The starting design is an 81-residue minibinder that lays two helices against a C_GCAxxG_C_C family protein from Thermodesulfobacteriota.

Target: MEEICMDLETAALKAGQYFGNGYHCAEAVVAATLEAAGQDKVQIQAAISCATAFGGGFGKSFEEACGALSGALIAIGYFHGRKTLDESWDLPARMGDDIRQAFLEQTGTTHCRTLRDRFGEEHQMAECRILVQETTRELIRILT

Starting design: SERLRREIRHGQERNQRIIERALAMYRANQAELARALQGGGSPENLEKIRGARERVAWWSQFHRQSVAKDARDRAQDALNQ

The binder's helix 1 runs along a charged helical surface, from target R141, E138 and E134 to F119, H123 and E122. Helix 2 rests on target R118, F119 and G120 and extends to E105 and Q106. All structures and outcomes here are computed predictions, untested by experiment. Each mutant is compared with its parent, the best design so far, and every edit is to the binder.

## Mutant 1: R21Y, M25R, R35N

In helix 1, R21 hydrogen-bonds to the target's Q106 backbone and touches I130, M25 lies against target F119, H123 and E127, and R35 forms a salt bridge with target E122. When R21Y, M25R and R35N are introduced, predicted binding declines sharply. The mutant cannot be placed reliably on the target. Burying a charge at position 25 could be costly, but the three effects cannot be separated.

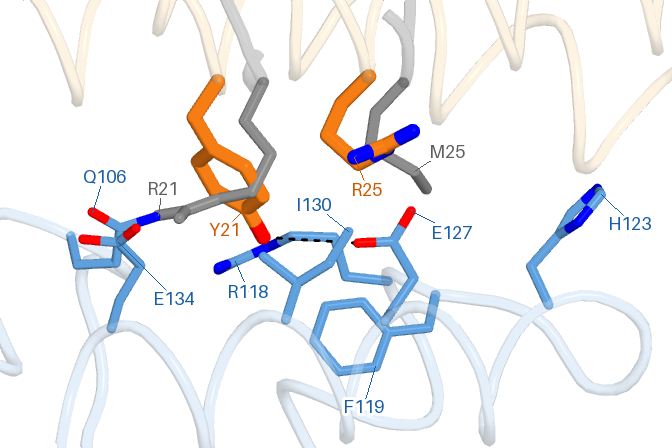
R21Y and M25R near target Q106, F119, H123, E127 and I130, with old side chains gray, new ones orange and target residues blue. Only one of the repeated predictions is pictured each time, with dashes for its possible hydrogen bonds; the text goes by what most predictions agree on, which may be fewer bonds.

## Mutant 2: R14A, R21Y, K69Q

R14 pairs with target E105 and E138, R21 meets target Q106 and I130, and K69 in helix 2 leans on target E105. Upon R14A, R21Y and K69Q, the complex is predicted to form far less readily. No dependable binding mode emerges. Removing three positive charges from beside an acidic surface is a plausible cause, although the tyrosine shared with mutant 1 is also suspect.

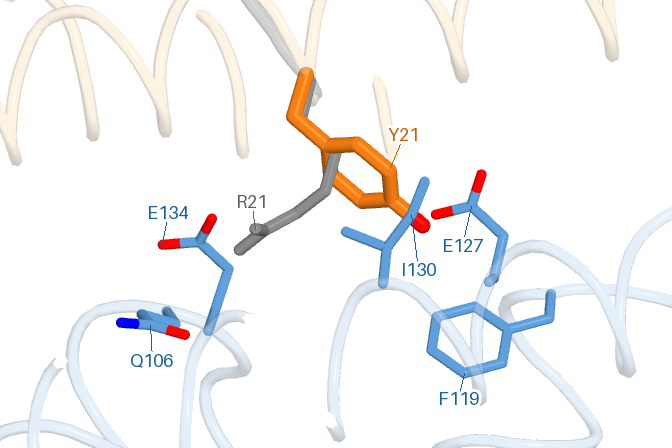
R21Y, laid onto the parent's pose, near target Q106, E127 and I130.

## Mutant 3: E7D

E7, early in helix 1, forms a salt bridge with target R141. E7D, applied to this binder, yields predicted binding equivalent to the parent's, and the edit is not kept. The shorter aspartate has no lasting contact with the target, which suggests that this peripheral salt bridge contributes little.

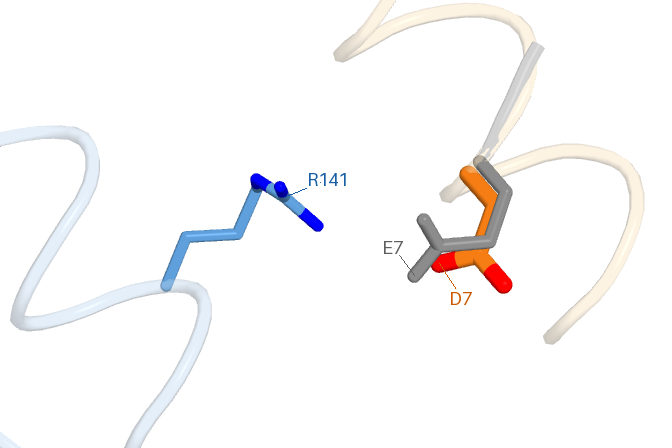
E7D beside target R141.

## Mutant 4: W58F

W58 in helix 2 rests against target R118. As a result of W58F, predicted affinity is neither gained nor lost, and the parent stays. F58 still covers R118, while binder F62 picks up contact with target T107. A smaller aromatic ring appears sufficient against this arginine.

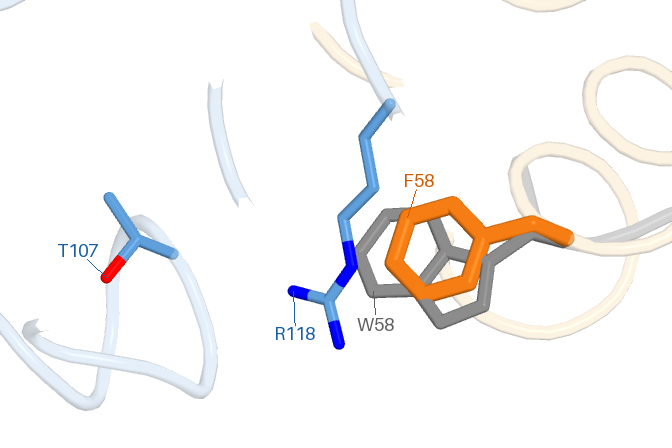
W58F with target T107 and R118.

## Mutant 5: E7D, R14G, A28S

Along helix 1, E7 pairs with target R141, R14 pairs with target E105 and E138, and A28 touches target H123. When E7D, R14G and A28S enter the parent, predicted binding falls steeply. The mutant's placement is uncertain. Since E7D alone is neutral, suspicion falls on the other edits. Glycine removes R14's salt bridges and tends to destabilize helices, but a cost from serine at position 28 cannot be excluded.

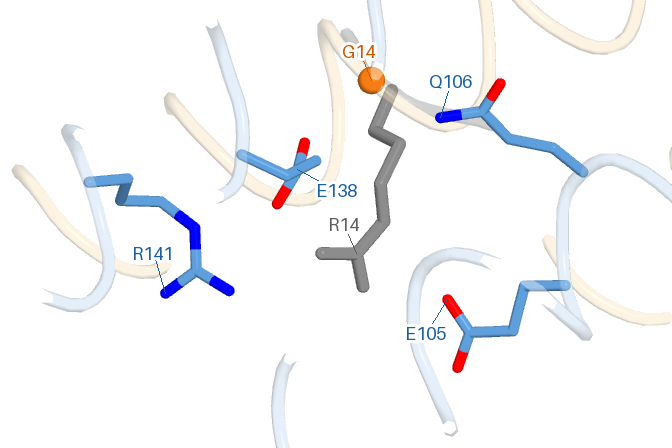
R14G with target E105, Q106, E138 and R141.

## Mutant 6: R21N

R21 reaches from the middle of helix 1 to the target's Q106 backbone and I130. Upon R21N, the complex is predicted to form more readily, and this mutant becomes the parent. N21 hydrogen-bonds to target E127. Binder R14 also gains packing and a backbone hydrogen bond at target A102, and no longer sits near the like-charged target R141. A compact polar residue may let the helix seat better, which would also fit the poor showing of both mutants with a bulky tyrosine here.

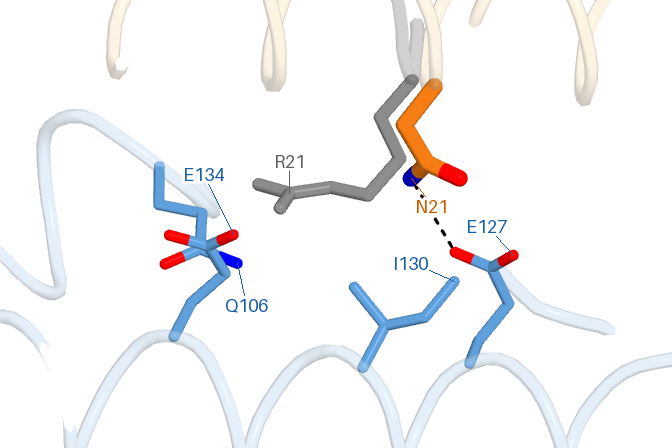
R21N among target Q106, E127, I130 and E134.

## Mutant 7: R17K

R17 in helix 1 lies against target E134 and R137, forming a salt bridge with the former despite the like charge of the latter. R17K yields a far looser binder in the prediction. No reliable pose is found, so positive charge alone is evidently not enough. Arginine's flat guanidinium group can hydrogen-bond to a carboxylate while stacking on another arginine, a combination lysine probably cannot reproduce.

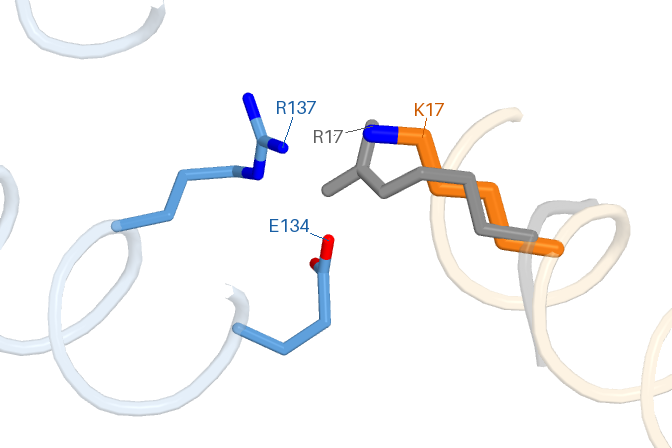
R17K with target E134 and R137.

## Mutant 8: M25Y

M25 in helix 1 nestles against target F119, H123 and E127. As a result of M25Y, much predicted affinity is lost. The mutant does not settle into a credible position. The site likely suits a flexible, nonpolar side chain of moderate size, which describes neither this tyrosine nor the arginine of mutant 1.

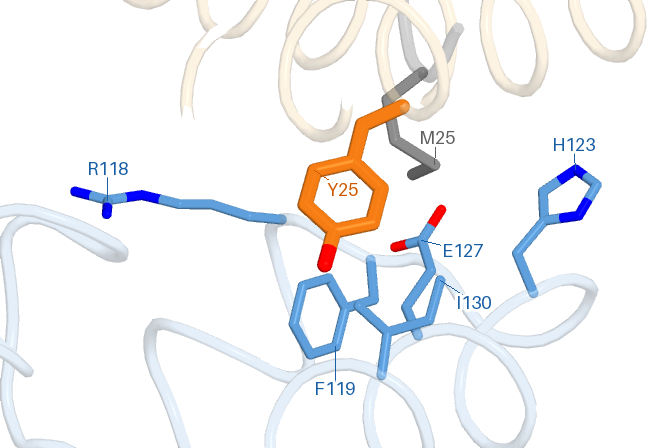
M25Y with target F119, H123, E127 and I130.

## Mutant 9: R55I, F62W, K69V

In the parent's helix 2, R55 lies over target R118 and G120, F62 only grazes target E105 and Q106, and K69 leans on E105. When R55I, F62W and K69V are introduced, modelled binding declines greatly. W62 reaches target T107 and G108, but I55 merely brushes target D117 and R118, V69 loses contact, and binder R35 gives up its salt bridge with target E122. The two short, branched residues may lack the necessary reach, although no edit is isolated.

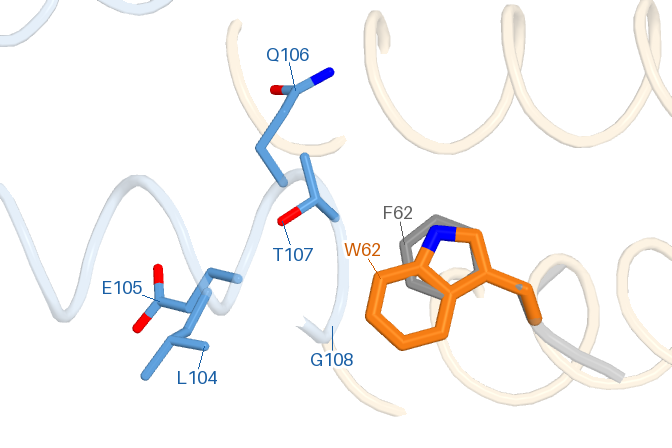
F62W with target E105, Q106, T107 and G108.

## Mutant 10: F62R

F62 in helix 2 makes only glancing contact with target E105 and Q106. Upon F62R, the complex is expected to form more readily, and the edit is carried forward. R62 hydrogen-bonds to the backbone of both target residues. Backbone carbonyls near the end of a helix often have unsatisfied hydrogen-bonding capacity, so this spot probably suits a long, positively charged donor better than phenylalanine or tryptophan.

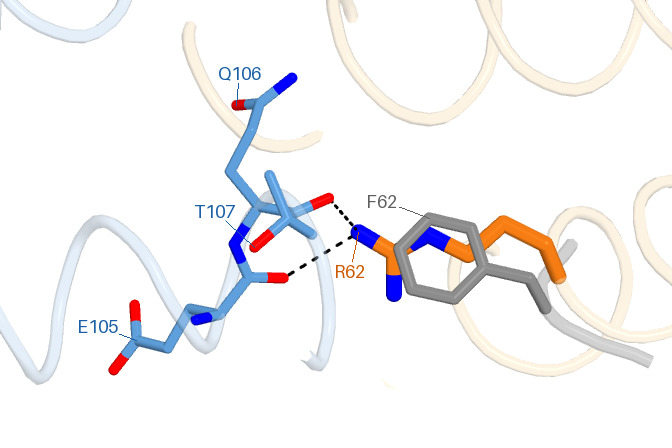
F62R with target E105, Q106 and T107.

## Mutant 11: A57Q

A57 in helix 2 has no persistent contact with the target. A57Q yields a binder predicted to match the parent, which is retained. Glutamine finds no partner either, consistent with a position outside the interface.

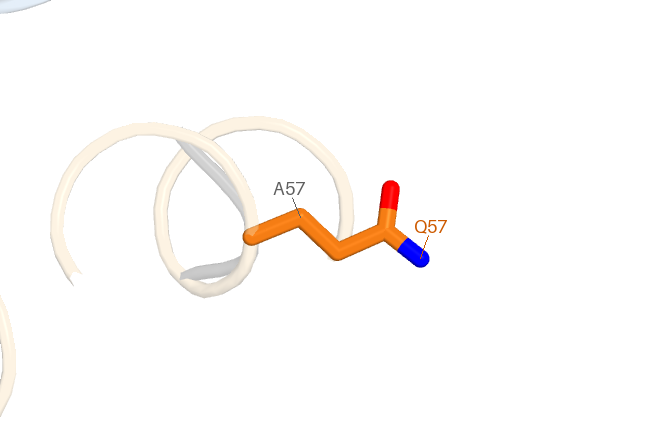
A57Q, with no target residue close enough to be drawn.

## Mutant 12: R17Q, R55W, W59Y

R17 engages target E134 and R137, and R55 covers target R118 and G120. W59 in helix 2 hydrogen-bonds to the target's R118 backbone and lies against F119. As a result of R17Q, R55W and W59Y, computed affinity drops heavily. No trustworthy pose remains. Given mutant 7, losing R17 may be enough to explain this, so the cost of the two helix 2 edits is unresolved.

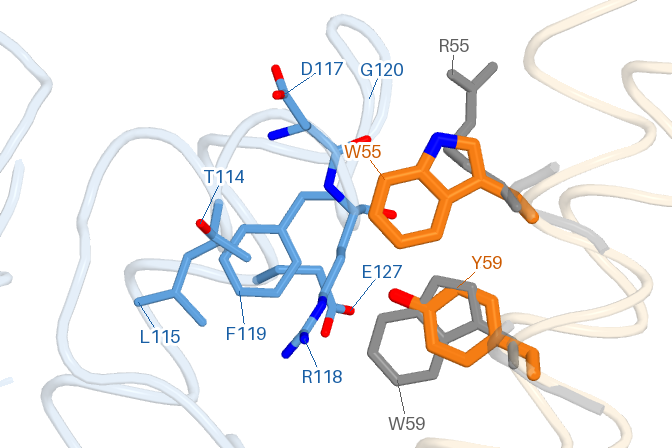
R55W and W59Y, laid onto the parent's pose, near target R118, F119 and G120.

## Mutant 13: E20S

E20 in helix 1 does not regularly touch the target. When E20S is introduced, predicted binding holds steady, and the parent is unchanged. S20 also stays clear, so the lost charge seems to matter little here.

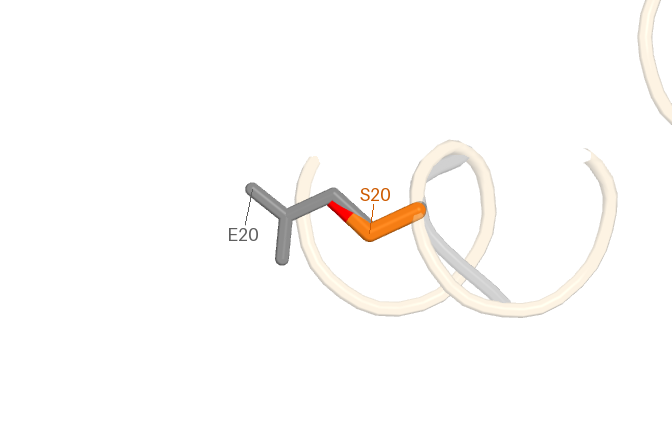
E20S, with no target residue within drawing range.

## Mutant 14: Q16R

Q16 in helix 1 has no stable target contact. Upon Q16R, the complex is predicted to form about as readily, and the edit is set aside. R16 remains unpaired, suggesting that added positive charge does little without a partner in reach.

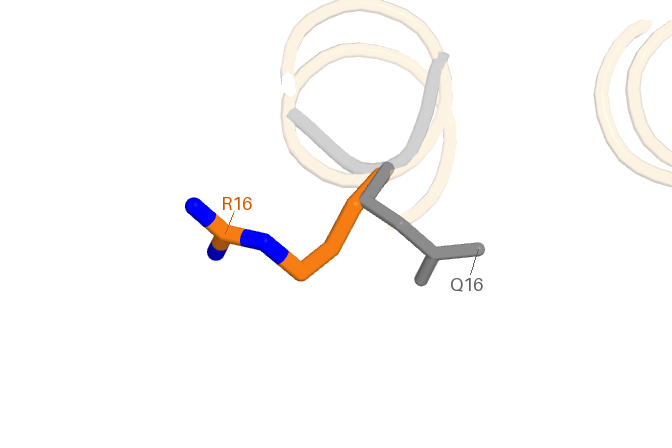
Q16R, with no target residue near enough to appear.

## Mutant 15: E7D, I18L, S66R

E7 pairs with target R141, I18 in helix 1 touches target Q106, and S66 in helix 2 makes no consistent contact. E7D, I18L and S66R, applied together, yield a binder predicted to be tighter, and all three pass into the new parent.

D7 only skims R141, L18 spans target Q106 and E134, and R66 hydrogen-bonds to the Q106 backbone. Elsewhere, binder R3 gains a hydrogen bond to the target's T144 backbone, and binder H10 gains packing on target R137 while losing a hydrogen bond to R141. Binder R17 stops packing against E134, and binder E13 approaches the like-charged target E9. E7D was neutral in an earlier parent, so L18 and R66 are the likelier contributors, but neither is tested alone.

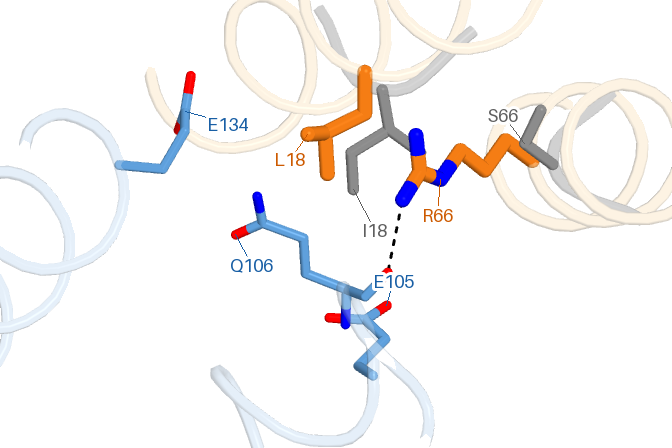
I18L and S66R with target E105, Q106 and E134.

## Mutant 16: L18I, E32N, K69R

L18 contacts target Q106 and E134, E32 in helix 1 sits near the like-charged target E122, and K69 packs and forms a salt bridge with target E105. As a result of L18I, E32N and K69R, predicted affinity is lost, and the parent stands.

I18 touches only Q106, N32 hydrogen-bonds to E122, and R69 keeps the salt bridge but not the packing. Binder R35 loses its salt bridge to E122, and binder R66 shifts its backbone hydrogen bond from Q106 to E105. Binder R14 and R17 gain packing on target A102 and E134, respectively. The losses appear to outweigh these gains and the relieved repulsion, though no single edit can be blamed.

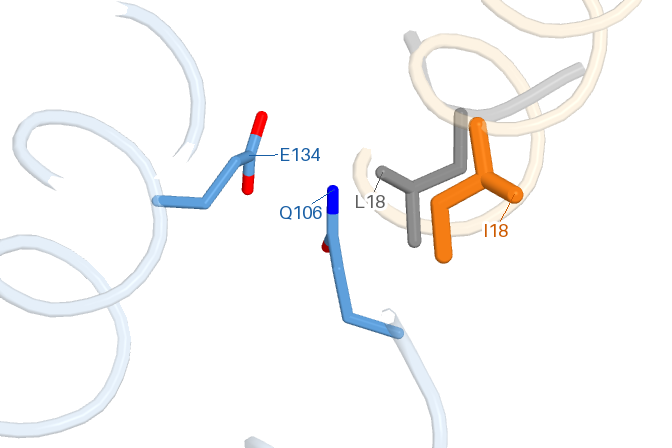
L18I with target Q106 and E134.

## Mutant 17: R55Y

R55 in helix 2 stretches across target R118 and the loop residue G120. When R55Y is introduced, predicted binding declines sharply. The mutant has no well-defined placement. Isoleucine and tryptophan here also appeared in much poorer mutants, so this surface may require arginine's length, flexibility or charge.

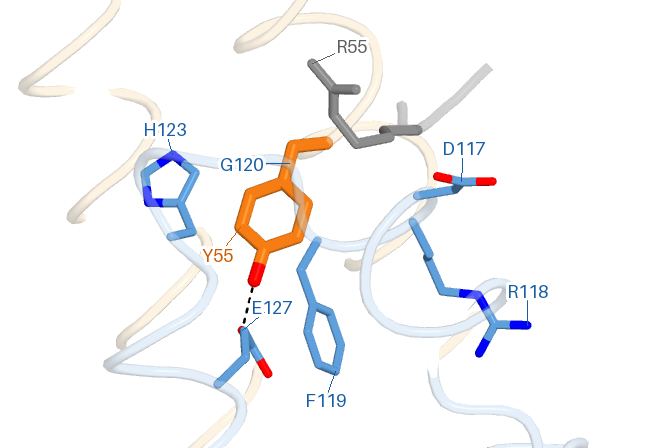
R55Y with target D117, R118, F119 and G120.

## Mutant 18: R3H

R3, at the start of helix 1, hydrogen-bonds to the backbone of the target's terminal T144. Upon R3H, the complex is expected to form as readily as before, and the parent is kept. H3 makes only slight contact with T144, implying that this outlying hydrogen bond is dispensable.

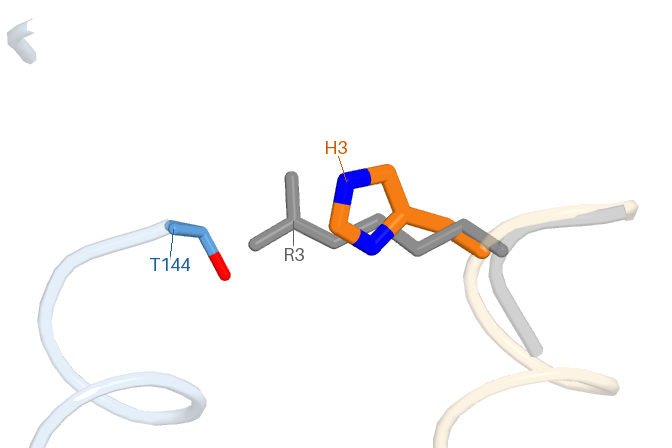
R3H beside target T144.

## What the predictions favor

The best design is mutant 15, which carries E7D, I18L, R21N, F62R and S66R and is predicted to bind far better than the starting design.

Final design: SERLRRDIRHGQERNQRLIENALAMYRANQAELARALQGGGSPENLEKIRGARERVAWWSQRHRQRVAKDARDRAQDALNQ

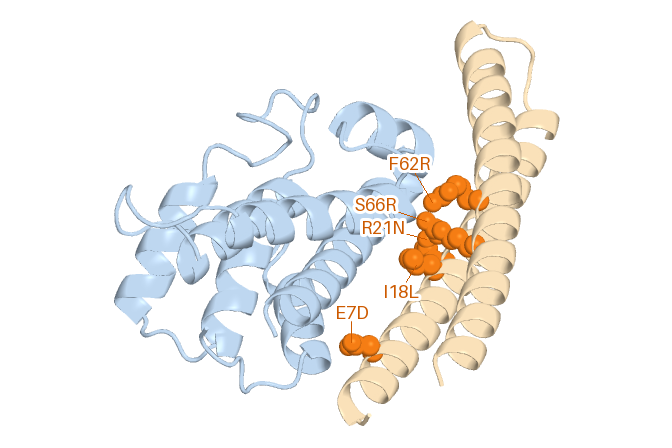
The final complex, with the target pale blue, the binder pale orange and side chains that differ from the start as orange spheres.

On helix 1, the predictions favor arginine at position 17 against target E134 and R137, a small polar residue at 21 facing target E127, and methionine at 25 against target F119 and H123. Evidence from combined edits also supports arginine at 14 near target E134 and E138, leucine at 18 between Q106 and E134, and arginine at 35 paired with E122.

On helix 2, they favor arginine at 55 over target R118 and G120, and arginine at 62, probably also at 66, donating hydrogen bonds to the target backbone around E105 and Q106. Either tryptophan or phenylalanine serves at 58. W59 and K69 keep their contacts, but neither is tested alone. Binder positions 3, 7, 16, 20 and 57 tolerate the edits tried, with little predicted effect.

The clearest changes to avoid are lysine in place of R17 and tyrosine at 25 or 55. Tyrosine at 21 and removal of the R14 side chain are also disfavored, though only in combination with other edits.